The starting design is a 94-residue minibinder aimed at a luciferase domain-containing protein from Gemmatimonas. Its first helix lies along the target's Val54, Arg55, His74 and Ser75. Its third helix crosses the target's Leu51, Leu72, Trp77 and Phe27, forming salt bridges with nearby arginines. Nothing here is measured in a lab: the structures and the effect of each change are all computed.

Target sequence: MGTTDYGAAVTEIVRQWEGVEVLPHRFGGVEFRVSKREIGHVHVGNVVDLLVPVRMRRDLVAAGRAAAHRTLPHSGWISFRIRSEHDVPAVVELLRLNYERLCGNTLKPAMHPVLGRASLLADRSIDDLPA

Starting binder, the first lead: DEEKRLRKEELRKLVKQAQKILKEVEKEAAKPPSKLNREEVRRARTMLRSFIRKALKAIEGDDDDDNEELYDKLHHQLEDIMYFYKKIIRKLNQ

Predicted starting complex, target first:
């Protein structure tokens, strides 16, 4: 079986960032917060959702760094499916961008040398929702 | 400034999406054998109307009402609705 919990690897990295809380997310996931703002969350099944400003979403999706959210494609939500361990650095960089933005953006946003290619996420963020 | 304007345009699209979902729920609820039980209809109405009301207020508010934290809350609210609606959608398509 090739399905590994890459969310654990992401969590191990992100929890070390200053001020980050790791909390349960609904439906069995994990979410990361700083200053009571959500950086992003990881679903069961290795999909990461982040809520980002409109222009940032546009730029990341156009660059292939993330996908539009399946059910809210016109929103600020973006998705990244982690398909292998090689995707972990890319999604951590997305989370880092959002973390720094939420922490007050002491560095200029135009300094994004890590906005490279990322794996295309599956267009499915499927959870079994309880009734 | 430009980001704030784009947020409002985006939010208008989300309101339209929520209004369309609400109409689908109401249409199903009116059928003689409805696939949705009374509690599902009531919950869907409440969640969708609350989102629409708050989102419209945010669209119409001035810059002080258009902060990023409010938009974050609205986006999380709508994501919750979409997960609930995913269950309803499966019933409507059967």
């Amino acid at each position: 079986m090739g399905t590994t919990d890459y969310g654990a690897a992401v969590t191990e990295i992100v929890r070390q960032w200053e001020g980050v809380e790791v909390l349960p997310h609904r439906f069995g996931g994990v979410e990361f917060r700083v200053s009571k703002r959500e950086i992003g969350h990881v679903h069961v099944g290795n999909v990461v959702d982040l809520l980002v400003p409109v222009r940032m979403r546009r730029d990341l999706v156009a660059a292939g760094r993330a996908a539009a959210h399946r059910t809210l494609p016109h929103s600020g939500w973006i998705s990244f499916r982690i398909r292998s361990e090689h995707d972990v650095p890319a999604v951590v960089e997305l989370l880092r961008l959002n973390y720094e933005r939420l922490c007050g953006n002491t560095l200029k946003p135009a300094m994004h040398p890590v906005l490279g290619r990322a794996s295309l996420l599956a267009d499915r963020s499927i959870d079994d929702l309880p009734a | 400034d430009e980001e704030k304007r784009l947020r409002k345009e985006e939010l208008r699209k989300l309101v339209k999406q929520a209004q369309k979902i609400l109409k689908e729920v109401e249409k199903e609820a009116a059928k003689p054998p409805s696939k949705l039980n009374r509690e599902e209809v009531r919950r869907a109405r409440t969640m969708l109307r609350s989102f629409i009301r708050k989102a419209l207020k945010a669209i119409e508010g001035d810059d002080d009402d258009d902060n990023e934290e409010l938009y974050d809350k609205l986006h999380h609210q709508l994501e919750d609705i979409m997960y609930f609606y995913k269950k309803i959608i499966r019933k409507l398509n059967q």

## Positions 78 and 87

What happens to the binder with phenylalanine in place of Leu78, which touches target Leu72, and leucine in place of Lys87, which has no steady partner?

Predicted affinity decreases sharply. Phe78 keeps the contact and Leu87 reaches target Phe27, but Gln17 loses its hydrogen bond to target Thr71. The added hydrophobic contact apparently cannot offset losses elsewhere.

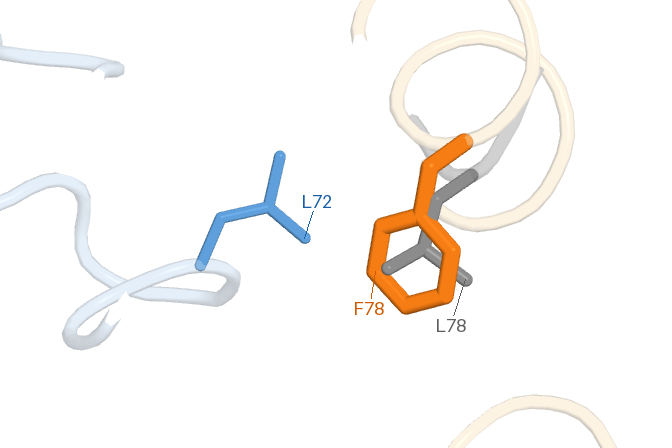
Phenylalanine in place of Leu78 beside target Leu72, with the old side chain gray, the new orange and target residues blue. Only one of the repeated predictions is pictured each time, with dashes for its possible hydrogen bonds; the discussion ignores those that don't recur across predictions.

## Positions 6 and 78

How does the binder fare with asparagine in place of Leu6, which rests on target Val54 and Arg55, and tyrosine in place of Leu78, next to target Leu72?

The pair is predicted to be very harmful, and the mutant cannot be placed reliably. Both changes add polarity to hydrophobic contacts, a possible cause.

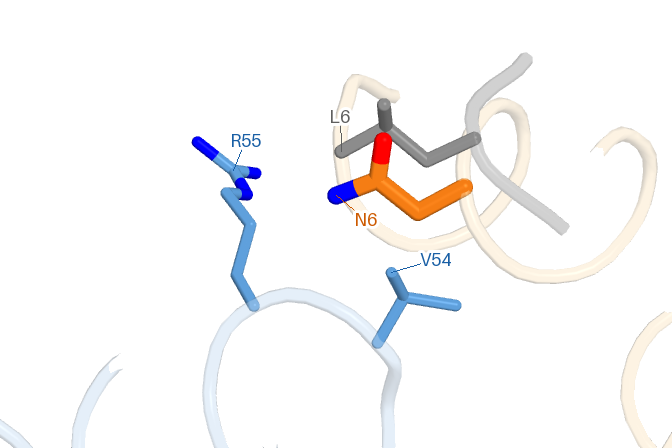
Asparagine in place of Leu6, overlaid on the earlier pose near target Val54 and Arg55.

## Positions 3 and 86

Glu3 hydrogen-bonds to the backbone of target Val54 and Arg55, and Lys86 to that of target Asp127. What about tryptophan in place of Glu3 and aspartate in place of Lys86?

Predicted affinity holds roughly steady, and the current lead stays. The binder shifts, with Trp3 against target Val54 and Asp86 unpartnered, so those hydrogen bonds seem dispensable.

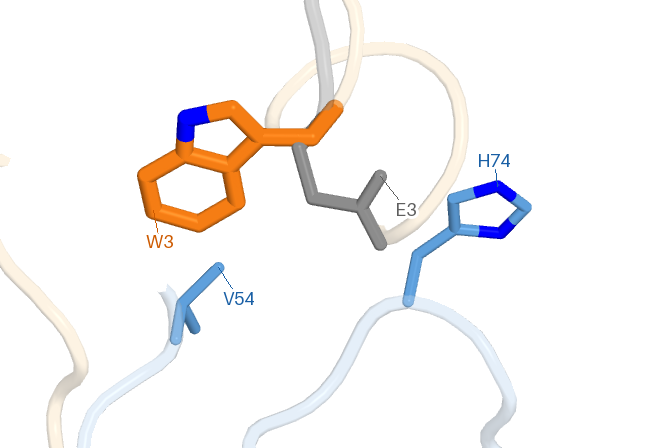
Tryptophan in place of Glu3 near target Val54 and His74, with the old binder overlaid on the new pose.

## Positions 68 and 69

What follows from threonine in place of Glu68, which pairs with target Arg37 and Arg101, and methionine in place of Glu69, which has no regular contact?

Predicted affinity decreases greatly. The binder sits differently, and neither new residue engages the target. Removing two acids near these arginines plausibly weakens an electrostatic anchor.

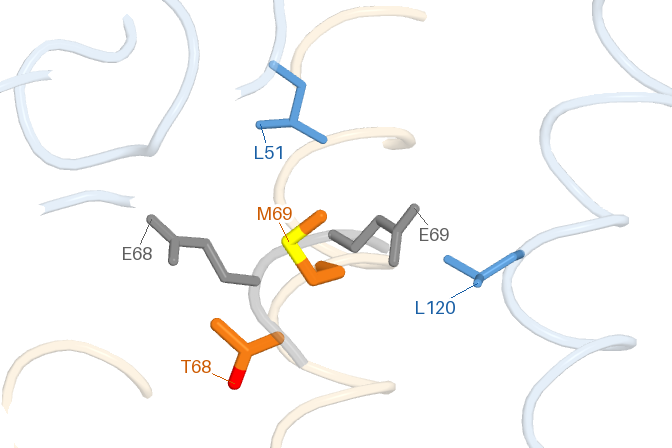
Threonine in place of Glu68 and methionine in place of Glu69 near target Leu51 and Leu120, with the old binder overlaid on the new pose.

## Positions 6 and 75

Leu6 touches target Val54 and Arg55, while binder His75 nestles among target Leu51, Ser75, Gly76 and Trp77. How do arginine in place of Leu6 and serine in place of His75 affect this?

They are predicted to be harmful. Arg6 finds no partner, and the small serine loses the hydrogen bond to target Gly76 and some packing. Either loss could matter.

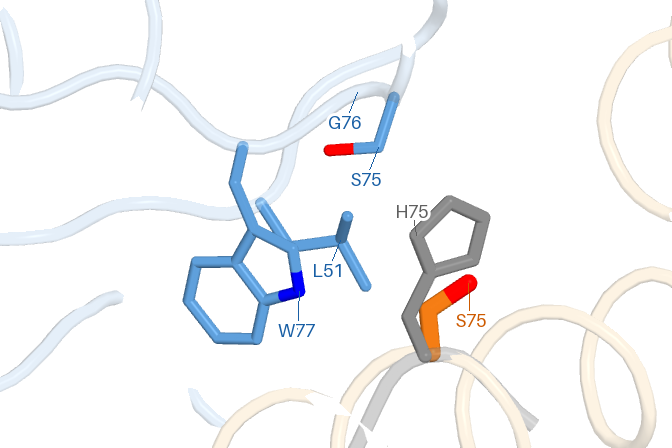
Serine in place of His75 among target Leu51, Ser75, Gly76 and Trp77.

## Positions 7 and 83

What comes of threonine in place of Arg7, which grazes target Val54, and phenylalanine in place of Tyr83, which touches target Phe27, His43 and Leu129?

Predicted affinity decreases steeply, and no dependable pose emerges. Phenylalanine lacks the hydroxyl for tyrosine's hydrogen bond to target His43, though Thr7 may share the blame.

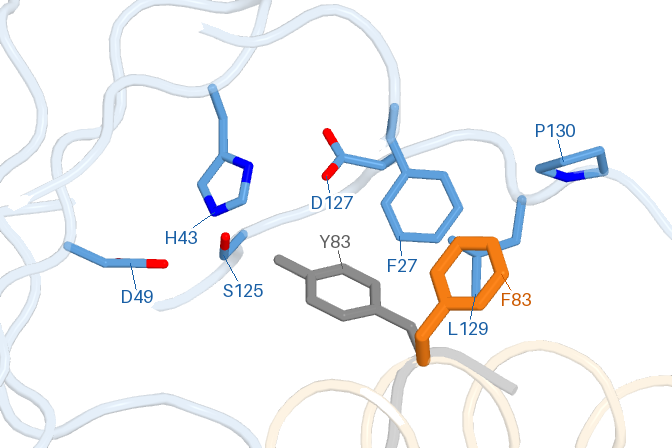
Phenylalanine in place of Tyr83, overlaid on the earlier pose near target Phe27, His43 and Leu129.

## Positions 3 and 79

Glu3 bonds to the target backbone, and Glu79 pairs with target Arg26 while lying close to the like-charged Asp49. What about leucine in place of Glu3 and tryptophan in place of Glu79?

This mutant is predicted to bind far more weakly, and its placement is uncertain. Tryptophan may be too bulky here.

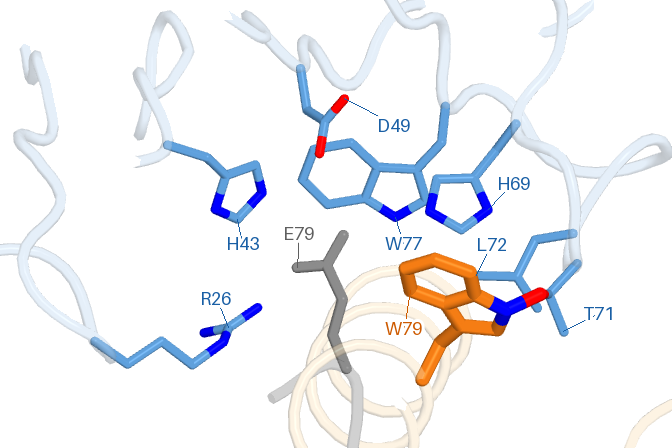
Tryptophan in place of Glu79 near target Arg26, Asp49 and Trp77.

## Positions 10 and 75

Glu10 and His75 both hydrogen-bond to the backbone of target Gly76. What is the effect of asparagine in place of Glu10 and phenylalanine in place of His75?

Predicted affinity decreases. Asn10 bonds to target His74 but loses Val54 and Ser75, while Phe75 still touches target Leu51. Neither bonds to Gly76, which may loosen the hold on this loop.

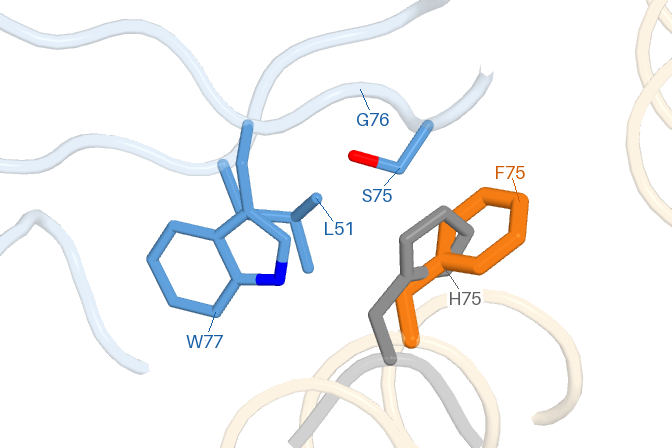
Phenylalanine in place of His75 among target Leu51, Ser75, Gly76 and Trp77.

## Positions 79 and 87

What results from arginine in place of Glu79, the partner of target Arg26, and leucine in place of the unpaired Lys87?

The combination is predicted to be very harmful and gives no trustworthy pose. Arg79 might be repelled by target Arg26, but Leu87 appears in an earlier weakened mutant too.

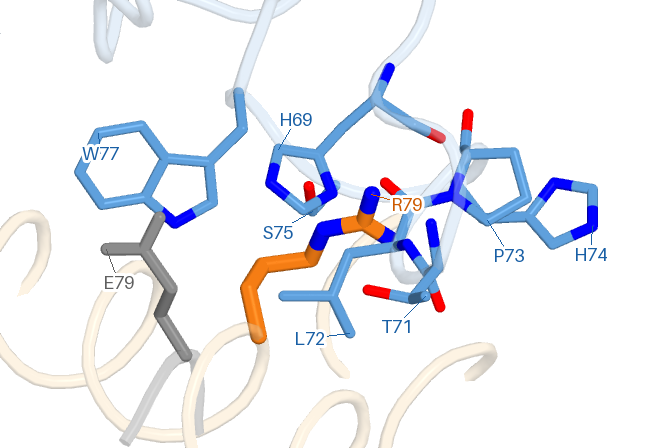
Arginine in place of Glu79, overlaid on the earlier pose near target His69, Leu72 and Trp77.

## Positions 3 and 13

Glu3 lies beside target Arg55, and Lys13 against target His74. What do lysine in place of Glu3 and arginine in place of Lys13 do?

Predicted affinity decreases substantially. Arg13 keeps its contact, but the binder shifts and Lys3 disengages, perhaps repelled by target Arg55.

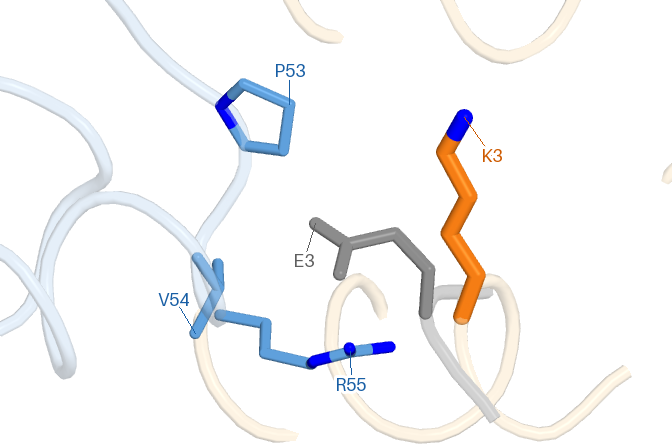
Lysine in place of Glu3 near target Pro53, Val54 and Arg55.

## Positions 3 and 17

What about alanine in place of Glu3, bonded to target Val54 and Arg55, and arginine in place of Gln17, bonded to target Thr71?

The pair is predicted to be harmless, without displacing the current lead. Neither new residue makes steady contact, and the binder adopts another pose, so this says little about the original bonds.

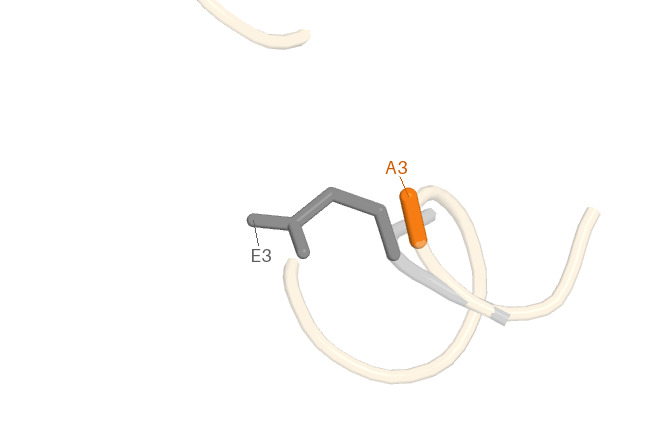
Alanine in place of Glu3, with the old binder overlaid on the new pose and no target residue close enough to draw.

## Positions 37 and 79

Asn37 sits in a binder loop without target contacts, while Glu79 lies by target Arg26, Asp49 and Trp77. What happens with lysine in place of Asn37 and tyrosine in place of Glu79?

Predicted affinity increases, and both changes enter the current lead. Lys37 stays unengaged. Tyr79 packs against target Phe27, His41, His69, Leu72 and Trp77 and hydrogen-bonds to His41, His43 and Asp49. A hydroxyl-tipped ring probably suits this partly polar pocket and relieves the charge repulsion, though it is not tested alone.

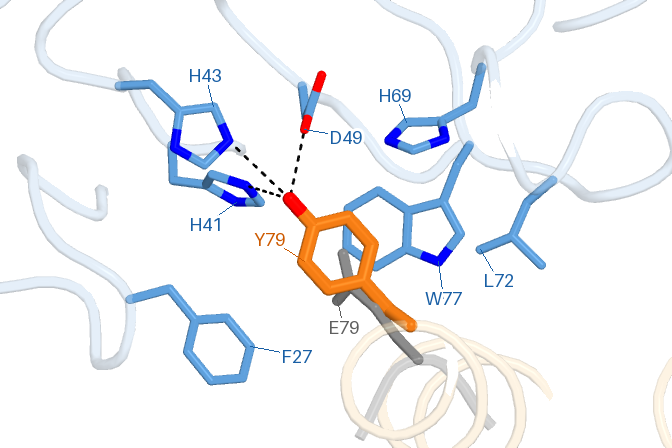
Tyrosine in place of Glu79 among target Phe27, His41, His43, Asp49 and Trp77.

## Positions 68 and 78

How does the new lead respond to alanine in place of Glu68, paired with target Arg37 and Arg101, and asparagine in place of Leu78, against target Leu72?

Predicted affinity decreases drastically, leaving no reliable pose. Losing salt bridges and a hydrophobic contact together probably costs too much.

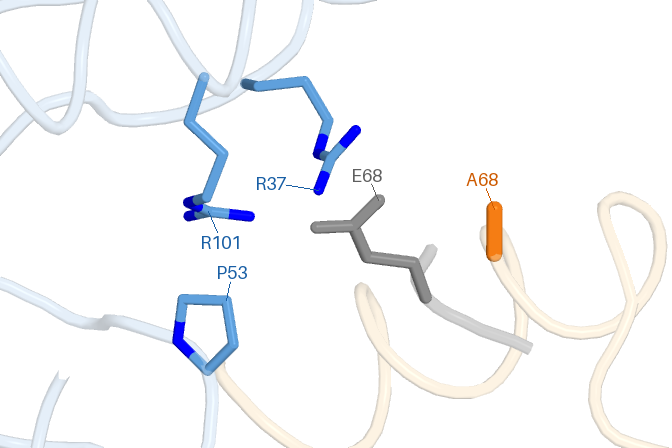
Alanine in place of Glu68, overlaid on the earlier pose near target Arg37, Pro53 and Arg101.

## Positions 10 and 13

Glu10 touches target Val54, Ser75 and Gly76, and Lys13 touches target His74. What about glutamine in place of Glu10 and leucine in place of Lys13?

These changes are predicted to be helpful and join the current lead. Gln10 keeps its packing and bonds to the backbone of target His74, while Leu13 and Leu14 both rest on that histidine. Uncharged side chains may fit this loop better.

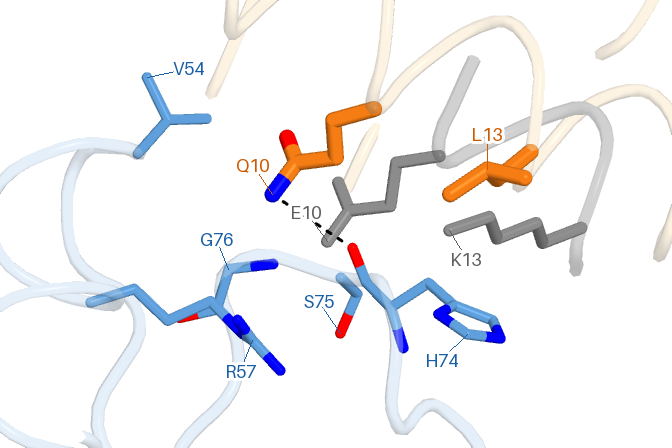
Glutamine in place of Glu10 and leucine in place of Lys13 near target Val54, His74 and Ser75.

## Positions 79 and 83

What is the effect of isoleucine in place of Tyr79, which meets target His41, Leu72 and Trp77, and histidine in place of Tyr83, which meets target Arg26 and Phe27?

Predicted affinity decreases sharply, and the binder sits differently. Ile79 touches target Thr71 and Leu72, while His83 has no steady partner. The smaller side chains probably cannot replace the tyrosines' packing and hydrogen bonding.

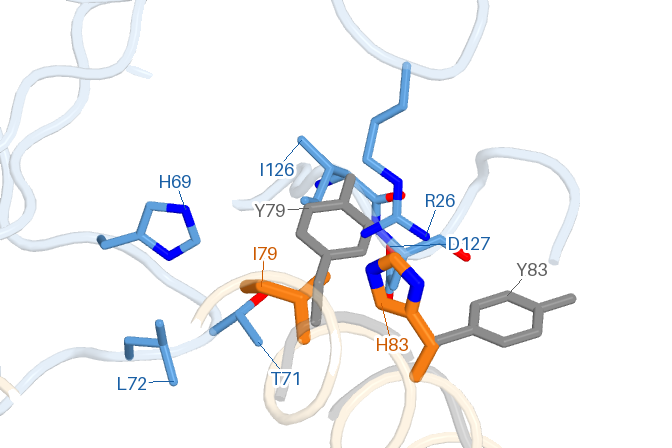
Isoleucine in place of Tyr79 and histidine in place of Tyr83 near target Arg26, Thr71 and Leu72, with the old binder overlaid on the new pose.

## Positions 46 and 71

Binder Thr46 has no regular target contact, while Tyr71 now covers target Leu51 through Val54. What comes of arginine in place of Thr46 and tryptophan in place of Tyr71?

Predicted affinity increases, making this mutant the current lead. Arg46 stays unengaged, and Trp71 lies on target Leu51, Val52 and Pro53. Its broad ring may suit this hydrophobic patch, but the contacts alone do not explain the gain.

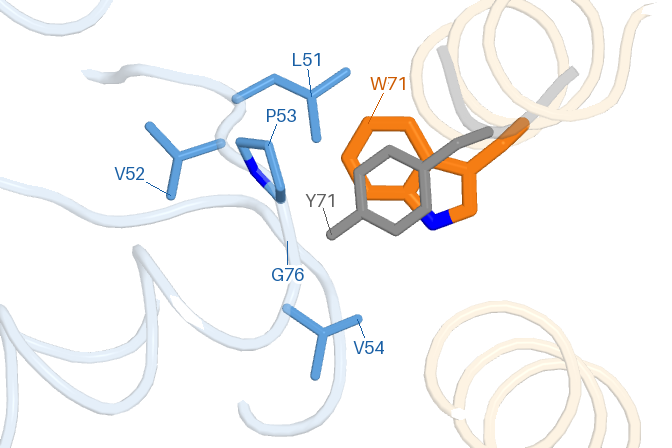
Tryptophan in place of Tyr71 near target Leu51, Val52 and Pro53.

## Positions 10 and 14

What follows from glutamate in place of Gln10, bonded to target His74, and asparagine in place of Leu14, against target Ser75?

The pair is predicted to be very harmful. Glu10 gains a salt bridge with target Arg57 and Asn14 bonds to target His74, but binder His75 loses its bond to target Gly76. The new polar contacts may not repay the cost of shedding water.

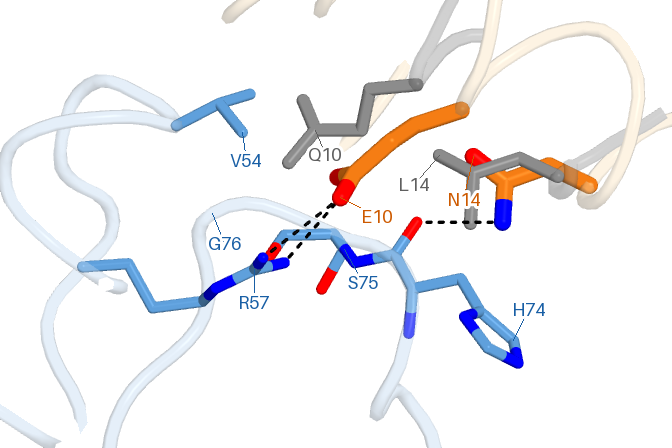
Glutamate in place of Gln10 and asparagine in place of Leu14 near target Arg57, His74 and Ser75.

## Positions 10 and 83

Gln10 bonds to target His74, and Tyr83 rests on target Phe27. What about glutamate in place of Gln10 and tryptophan in place of Tyr83?

Predicted affinity decreases greatly. Glu10 bonds to target Gly76 again, and Trp83 touches target Phe27 and His43. These contacts offer no clear explanation.

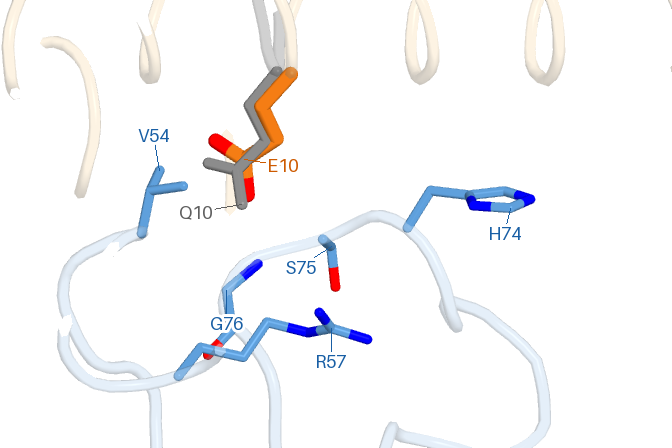
Glutamate in place of Gln10 near target Val54, His74, Ser75 and Gly76.

## Positions 39 and 75

What happens with lysine in place of the unengaged Glu39 and aspartate in place of His75, which meets target Leu51, Ser75, Gly76 and Trp77?

A large loss of affinity is predicted. Lys39 finds no partner and Asp75 keeps the histidine's contacts, but the binder shifts and Glu3 loses its bonds to the target backbone. A charge beside target Leu51 may be unfavorable.

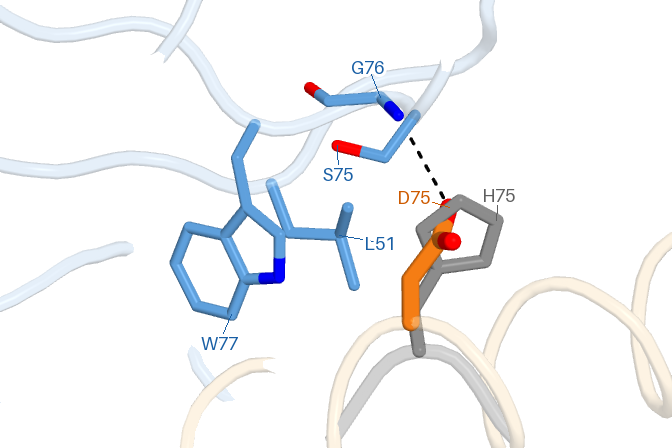
Aspartate in place of His75 among target Leu51, Ser75, Gly76 and Trp77.

## What this target wants

The best design carries Gln10, Leu13, Lys37, Arg46, Trp71 and Tyr79. Its interface is confidently modelled, and its predicted affinity is far above the starting design's.

Final binder: DEEKRLRKEQLRLLVKQAQKILKEVEKEAAKPPSKLKREEVRRARRMLRSFIRKALKAIEGDDDDDNEELWDKLHHQLYDIMYFYKKIIRKLNQ

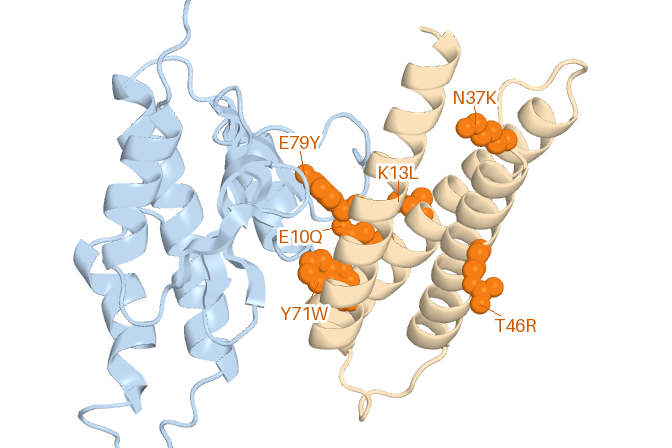
The final complex, with the target pale blue, the binder pale orange and side chains that differ from the start as orange spheres.

Because the changes come in pairs, each position's role is inferred. On the binder's third helix, the predictions favor Tyr79 in the pocket by target His41, His43 and Asp49, Trp71 over target Leu51 to Pro53, and His75 against the target's Gly76 backbone. They also favor keeping Leu78 on target Leu72, Tyr83 on target Phe27, and acidic Glu68 facing target Arg37 and Arg101.

On the first helix, they favor uncharged side chains: Leu6 on target Val54, with Gln10, Leu13 and Leu14 along target His74 and Ser75. Position 3 tolerates some variation, though the pose moves.

The predictions argue against polar replacements for the interface leucines, positive charge beside the target's arginines, and swapping His75 or either tyrosine merely to gain bulk or hydrophobicity.